# Antibody Fv substitutions against a Verrucomicrobiae transcriptional regulator

The starting design was an antibody Fv that sat, mainly through its heavy-chain loops, on helices and adjoining loops of a Verrucomicrobiae transcriptional regulator.

Target (possibly a single domain): MNLEELGQALRHRRKVAKITQADLADLSGLSVHTLSDLESGKGNPTFEVLAKLCASMGLDIQLVPRAPGAELNE

Starting Fv: VH: EVQLVESGGGLVQPGGSLRLSCAASGFTFSEYQIHWVRQAPGKGLEWVASIILLLGYTYYADSVKGRFTISADTSKNTAYLQMNSLRAEDTAVYYCARLELDEEDDNIGYFGYWGQGTLVTVSS VL: DIQMTQSPSSLSASVGDRVTITCRASQSIGNALAWYQQKPGKAPKLLIYSASTLQSGVPSRFSGSRSGTDFTLTISSLQPEDFATYYCQQSYLSAPTITFGQGTKVEIK

In silico complex, binder last:
């Protein structure tokens, strides 16, 4: 997963929850500018920032082992 | 076919309590925000409370904070407004409304669907 | 908090008149403004969202525009069913910052 894919996933979760970036900024304590950058793939967040954002949207961060021989684009 | 139907309004004395219901149908209830908006007789619209159903966050106007509680039962597709310590200034028609998020500009919300309202009268 | 200043508070007009109603936001809200129509004893009805997008089923005589923090609802040729109260509403910031204008009552002259 790269920053662009991460940003798209974060935006998707926010849209599913039916909240604006301003709503999420209030919930997470981040600025709207930071959220906009992250969602567009232009931000490089610290783990603390990412964890706070994910918690605000009811998401966990997990390290998932790849299956042996799995293709990268699955 | 999206429908919102309020119920539970009535006459109550100052200091009393009342619970309003907003029964929803025609959409996936848990995926939306539900808002309560009230209108005192002859007055404008005043936002009261909201719930983000997917995440469980709730918000209140300062005028009702500490007295009103918004909640929901997703198994019944129903949102609630528990109103305690009622005052004369709480007299209003109470509407529930569903927040829409614009698909093209997802930083814009608006109320696409409203119930027909339920009247709450707080009087001695 | 974002305040919405709506003007005029009331107006009288005849069928066929062009009517304009204005809302001004106390700070920038982009296009996050909606217009509602309300008739006595009825719930508000969405007319326009995102400043200028007409809701499905709303007659084309209704239009919305934005210039900076000033928003305008226009009825190009007033019809008998358009005598109502109109409200603007912003929701750019999260609750409790959702606010409505105070309303504009459009009455028959």
């Amino acid at each position: 997963m790269n920053l662009e894919e991460l940003g798209q996933a974060l935006r998707h979760r926010r849209k599913v929850a039916k909240i604006t970036q301003a709503d999420l900024a209030d919930l997470s304590g981040l600025s709207v500018h930071t959220l906009s950058d992250l969602e567009s793939g232009k931000g490089n967040p610290t783990f603390e920032v990412l964890a706070k954002l994910c918690a605000s949207m009811g998401l966990d961060i997990q390290l998932v082992p790849r299956a042996p021989g799995a293709e990268l684009n699955e | 076919e999206v429908q919102l139907v309020e119920s539970g309004g009535g006459l109550v004395q100052p200091g009393g309590s009342l619970r309003l219901s907003c029964a929803a149908s025609g959409f996936t209830f848990s995926e939306y925000q539900i808002h309560w908006v009230r209108q005192a007789p002859g007055k404008g619209l005043e936002w009261v409370a909201s719930i983000i159903l997917l995440l469980g966050y709730t918000y209140y106007a300062d005028s009702v904070k500490g007295r009103f509680t918004i909640s929901a039962d997703t198994s019944k597709n129903t949102a609630y407004l528990q109103m305690n310590s009622l005052r004369a200034e709480d007299t209003a028609v109470y509407y529930c409304a569903r927040l829409e998020l614009d698909e093209e500009d997802d930083n814009i919300g608006y109320f696409g669907y409203w119930g027909q309202g339920t009247l709450v009268t707080v009087s001695s | 908090d974002i305040q919405m200043t709506q003007s005029p508070s009331s107006l009288s007009a005849s069928v066929g008149d062009r009517v304009t109603i204005t809302c001004r936001a106390s700070q920038s809200i982009g296009n996050a403004l909606a217009w509602y129509q309300q008739k006595p004893g009825k719930a508000p009805k969405l007319l326009i969202y995102s400043a200028s997008t007409l809701q499905s089923g709303v007659p084309s005589r209704f239009s919305g525009s934005r210039s900076g923090t000033d928003f305008t609802l226009t009825i190009s040729s007033l019809q008998p069913e358009d005598f109502a109260t109109y409200y603007c509403q912003q929701s750019y910031l999260s609750a409790p910052t959702i606010t409505f204008g105070q309303g504009t009552k459009v009455e028959i002259k």

Heavy-chain CDR-H1 met target K18, while CDR-H2 lay against target V16, A17, I19, L27, S56 and M57. In CDR-H3, L101 packed on target K18 and I19, D106 paired with target R11 and R14, and N107 hydrogen-bonded to target Q21. Numbering is sequential along each chain.

All structures and verdicts here came from computation, not from binding measurements. Each candidate was built on, and compared with, the best design so far, called the incumbent.

## Heavy-chain E31→F, Y32→Q, Q33→W and L54→M

E31 had grazed target V16–K18, Y32 had packed on target K18, and Q33 had hydrogen-bonded to that lysine's backbone. L54 had rested on target V16 and A17.

The set was predicted to be severely damaging. No reliable pose emerged, perhaps because several contacts along one target segment were disturbed together.

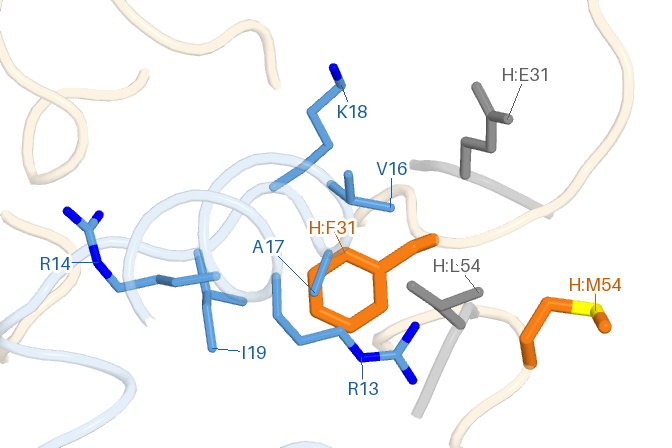
Heavy-chain E31→F and L54→M overlaid on the incumbent's pose near target V16, A17 and K18, with old side chains gray, new ones orange and target residues blue. Only one of the repeated predictions is pictured each time, with dashes for its possible hydrogen bonds; a bond that most other predictions lack is treated as absent in the text.

## Heavy-chain L55→Y and light-chain Y92→D

L55 had packed against target A17 and M57, whereas Y92 had only brushed target T20 and A22.

The modelled interface deteriorated sharply, leaving the placement uncertain. Tyrosine may have fitted the leucine's nonpolar site poorly, though the new light-chain charge could also have contributed.

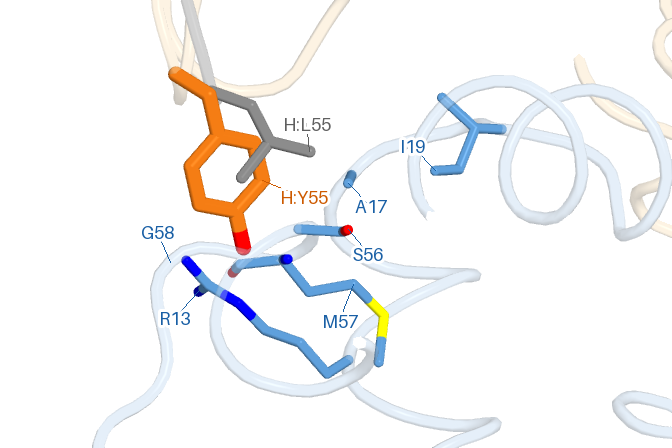
Heavy-chain L55→Y overlaid on the incumbent's pose near target A17 and M57.

## Heavy-chain Y32→G, N107→G and I108→V, and light-chain S94→D

Y32 had covered target K18, and N107 had hydrogen-bonded to target Q21. I108 had skimmed target T20, and S94 target A22, D23 and D26.

This candidate was predicted to be damaging. G32 made a backbone hydrogen bond with target V16, and heavy-chain E31 and L54 gained packing. However, G107 left target Q21, heavy-chain D106 lost its backbone bond to target R14, and D94 sat near target D26. Lost contacts and like-charge repulsion plausibly outweighed the gains.

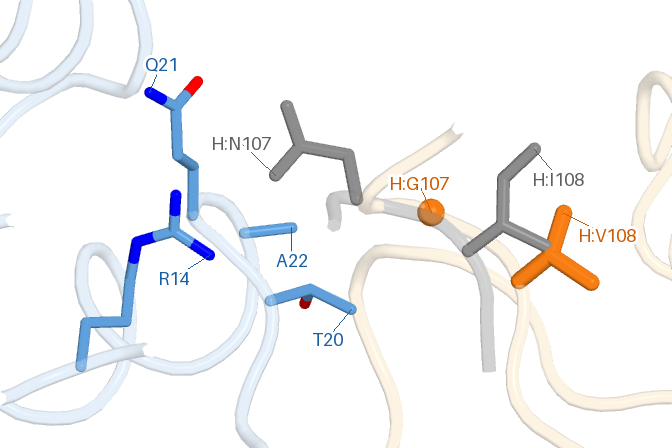
Heavy-chain N107→G and I108→V near target T20 and Q21.

## Heavy-chain Y32→H and L55→N

Y32 had leaned on target K18, and L55 on target A17 and M57.

A steep deterioration of the modelled interface followed, with no dependable pose. Asparagine is near leucine in size but polar, so it probably suited this patch badly; histidine's share remained unknown.

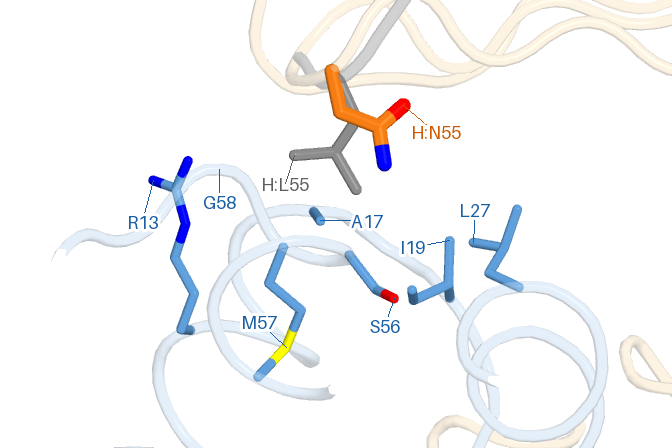
Heavy-chain L55→N overlaid on the incumbent's pose near target A17 and M57.

## Heavy-chain L54→V and L99→I

L54 had packed on target V16 and A17, while L99 had scarcely reached target K18.

Though conservative, the pair was predicted to be highly damaging, and the complex could not be placed with confidence. Both replacements branch closer to the backbone than leucine, suggesting that shape mattered beyond hydrophobicity.

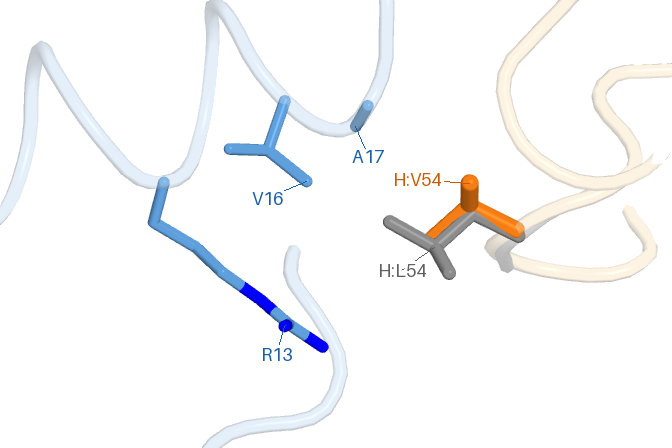
Heavy-chain L54→V beside target R13, V16 and A17.

## Heavy-chain E31→W, I52→Y, L54→R and Y57→T

E31 had lightly touched target V16–K18. I52 had packed on target I19, L54 on target V16 and A17, and Y57 on target L27, with a hydrogen bond to the target S56 backbone.

The modelled interface deteriorated greatly and yielded no trustworthy pose. Likely liabilities included added bulk, a lost aromatic contact and a positive charge near target R13.

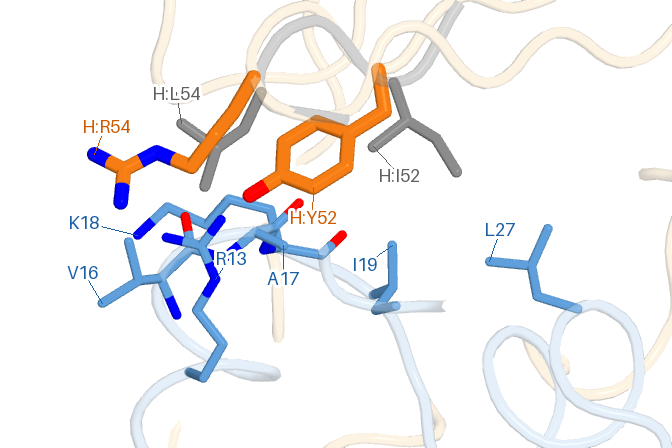
Heavy-chain I52→Y and L54→R overlaid on the incumbent's pose near target R13, V16, A17 and I19.

## Heavy-chain L54→G and D106→E

L54 had covered target V16 and A17. D106 had formed salt bridges with target R11 and R14, bonded to R14 through its backbone and packed on target K15.

The prediction was strongly damaging, with the pose unresolved. Glycine removed a packing side chain, and glutamate's extra length may have misplaced the charge.

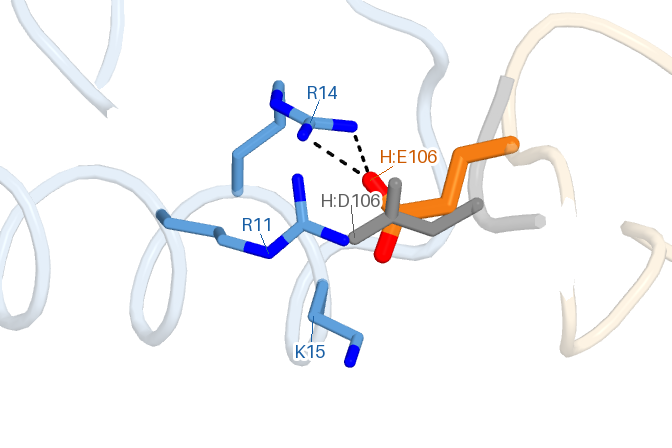
Heavy-chain D106→E near target R11, R14 and K15.

## Heavy-chain Y57→S and D106→T

Y57 had engaged target L27 and S56, and D106 target R11, R14 and K15.

Here the modelled interface deteriorated drastically, and no credible arrangement was found. Serine lacks tyrosine's reach and threonine cannot form salt bridges, so both ends of the site probably suffered.

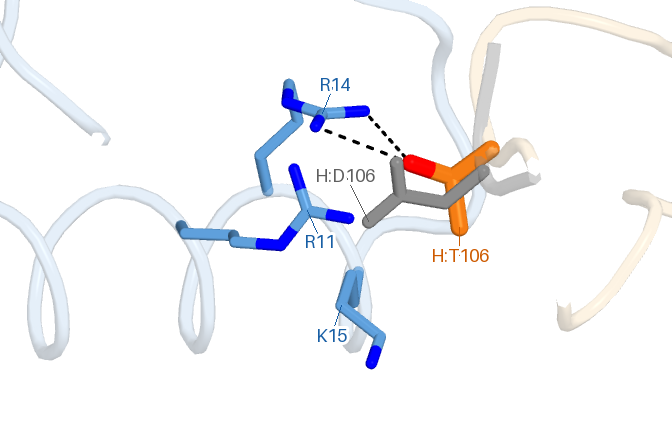
Heavy-chain D106→T near target R11, R14 and K15.

## Heavy-chain G109→Q and light-chain A32→R

G109 had just grazed target T20, and A32 had made no stable target contact.

The pair was predicted to be advantageous and became the incumbent. Q109 packed on target T20 and hydrogen-bonded to target D23 and the K18 backbone, while heavy-chain L54 gained packing on target R13. R32 made no lasting contact, so glutamine's polar reach was the likelier explanation, though it was not tested alone.

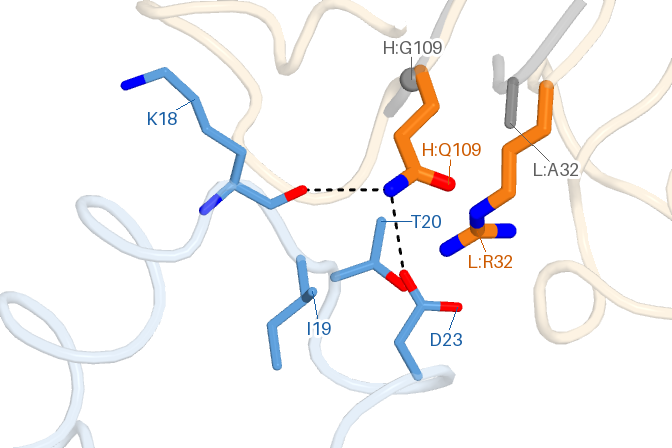
Heavy-chain G109→Q and light-chain A32→R, with target K18, T20 and D23.

## Heavy-chain L53→P, Q109→K and F111→Y, and light-chain T53→S

Only Q109 had consistently touched the target, at K18, T20 and D23.

The modelled interface deteriorated. K109 still packed on target T20 and formed a salt bridge with target D23, but lacked the bond to the target K18 backbone. The other replacements stayed off the target. That lost bond, or proline constraining CDR-H2, may have been responsible.

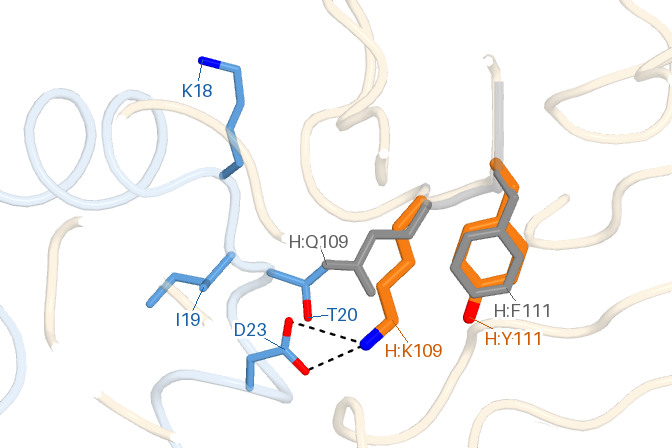
Heavy-chain Q109→K and F111→Y, with target K18, T20 and D23.

## Heavy-chain E31→W, Y57→L and D106→Y, and light-chain S94→K

E31 had bordered target V16–K18, Y57 had met target L27 and S56, and D106 had paired with target R11 and R14. S94 had brushed target D23 and D26.

These substitutions were predicted to be very damaging and gave no convincing pose. Losing both the aspartate's charge and the tyrosine's hydrogen bond was a plausible cause.

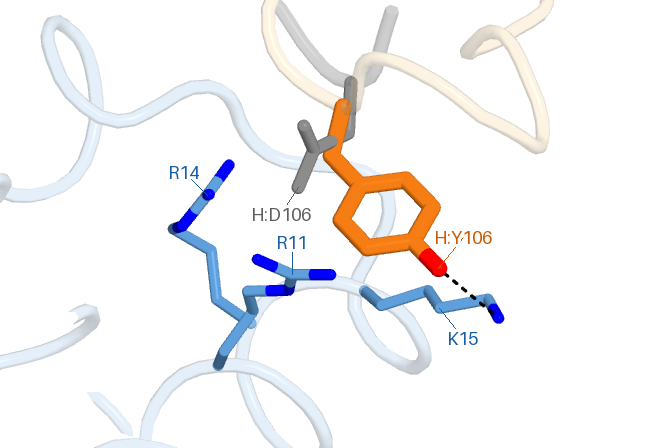
Heavy-chain D106→Y near target R11, R14 and K15.

## Heavy-chain L53→T and light-chain Y92→R

L53 had held no persistent target contact, and Y92 had only skimmed target A22.

The modelled interface improved, making this the incumbent. Neither new side chain engaged the target steadily. Heavy-chain E31 gained a backbone hydrogen bond to target K18, while heavy-chain N107 lost its bond to the target Q21 backbone. These contacts did not clearly explain the gain.

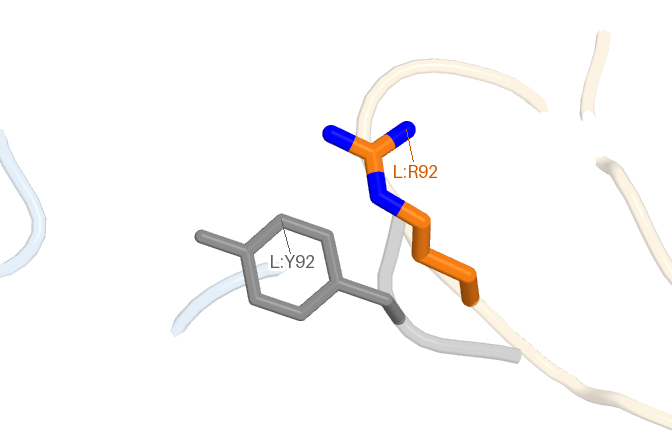
Light-chain Y92→R, with no target residue near enough to draw.

## Heavy-chain L55→W, D106→E and Q109→W, and light-chain S94→K

L55 had packed on target A17 and M57, and D106 had engaged target R11, R14 and K15. Q109 had contacted target K18, T20 and D23, and S94 had grazed target D26.

The combination was predicted to be severely damaging, with no settled pose. The tryptophans may have crowded their sites, and the longer acid may have fitted poorly.

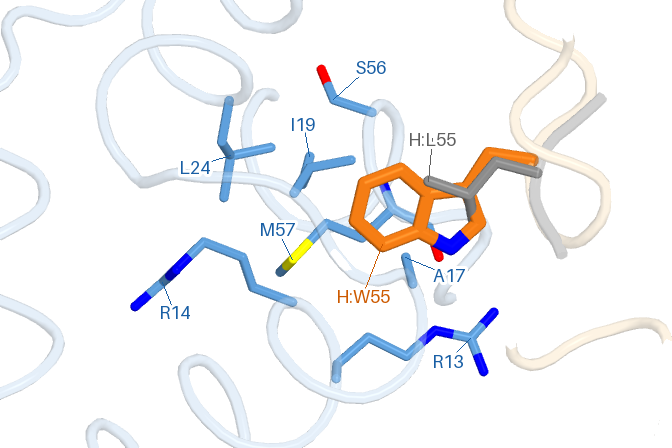
Heavy-chain L55→W near target A17, I19 and M57.

## Heavy-chain N107→S and F111→Y, and light-chain R92→Y and L93→G

By this point N107 only brushed target T20 and Q21. F111 and R92 had no stable target contacts, and L93 packed on target A22.

This candidate was predicted to be advantageous and replaced the incumbent, with light-chain position 92 back to tyrosine. S107 grazed target T20, G93 lightly touched target T20, A22 and D23, and neither tyrosine made steady contact. Light-chain S94 gained packing on target A22, while heavy-chain D106 lost its packing on target K15. Smaller side chains perhaps let CDR-L3 settle differently.

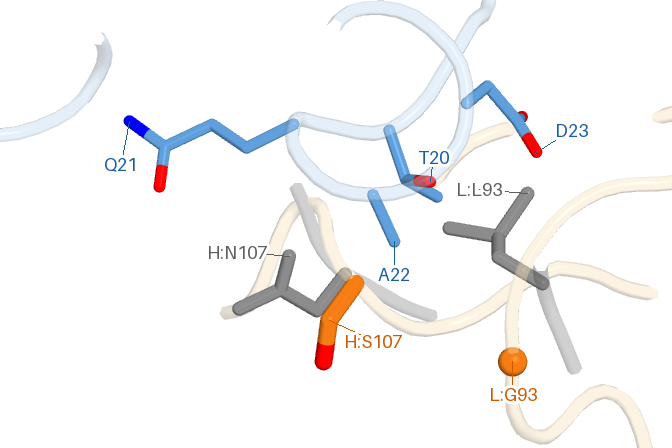
Light-chain L93→G and heavy-chain N107→S near target T20–D23.

## Heavy-chain L55→P and light-chain G93→M

L55 had rested on target A17 and M57, and G93 had skimmed target T20, A22 and D23.

The modelled interface deteriorated steeply, and the pose became unreliable. Proline may have distorted CDR-H2, or methionine may have crowded CDR-L3.

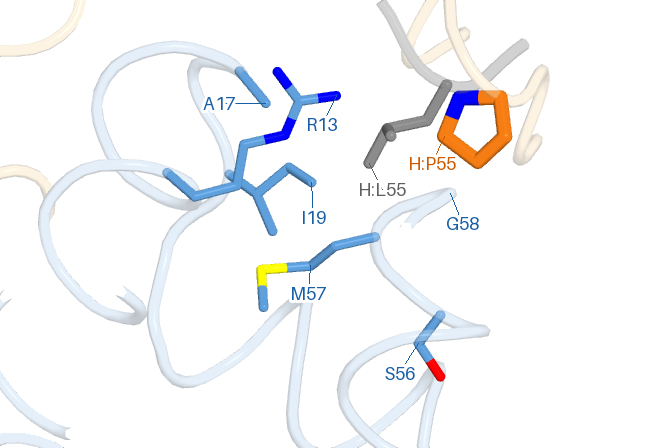
Heavy-chain L55→P near target A17 and M57.

## The resulting design

The best design overall carried heavy-chain L53→T, N107→S, G109→Q and F111→Y with light-chain A32→R and L93→G. Its modelled interface was confident and greatly improved over the start.

Final Fv: VH: EVQLVESGGGLVQPGGSLRLSCAASGFTFSEYQIHWVRQAPGKGLEWVASIITLLGYTYYADSVKGRFTISADTSKNTAYLQMNSLRAEDTAVYYCARLELDEEDDSIQYYGYWGQGTLVTVSS VL: DIQMTQSPSSLSASVGDRVTITCRASQSIGNRLAWYQQKPGKAPKLLIYSASTLQSGVPSRFSGSRSGTDFTLTISSLQPEDFATYYCQQSYGSAPTITFGQGTKVEIK

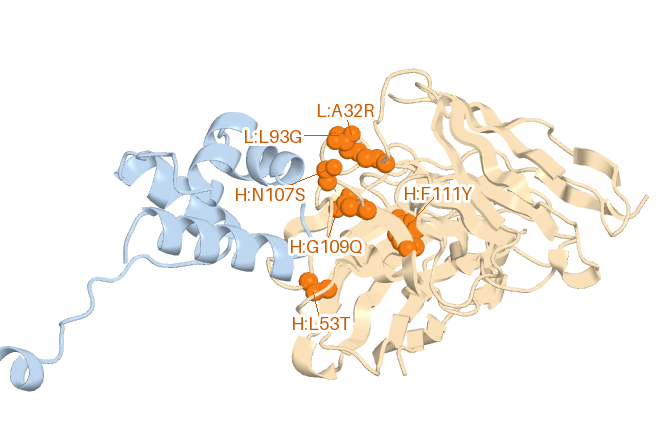
The final complex, with the target pale blue, the binder pale orange and side chains differing from the start as orange spheres.

## What the target wanted from a binder

The predictions favored a hydrophobic CDR-H2, with heavy-chain I52 on target I19, L54 on target R13, V16 and A17, and L55 on target A17 and M57. Heavy-chain Y57 added aromatic packing on target L27 and a hydrogen bond to the target S56 backbone. Heavy-chain E31 and Q33 supplied hydrogen bonds to target K18, against which heavy-chain Y32 and L101 packed. A short acid, heavy-chain D106, met target R11 and R14.

At the edge, the predictions favored heavy-chain Q109 on target T20, although its hydrogen bonds did not persist in the final model. Small light-chain residues also suited that edge, with S94 on target A22 and the A95 backbone bonded to target D23.

They disfavored replacing heavy-chain L54, L55, Y57 or D106, even conservatively where that was tried, and possibly placing an acid near target D26. Because substitutions always came in groups, these preferences remained inferences about individual positions.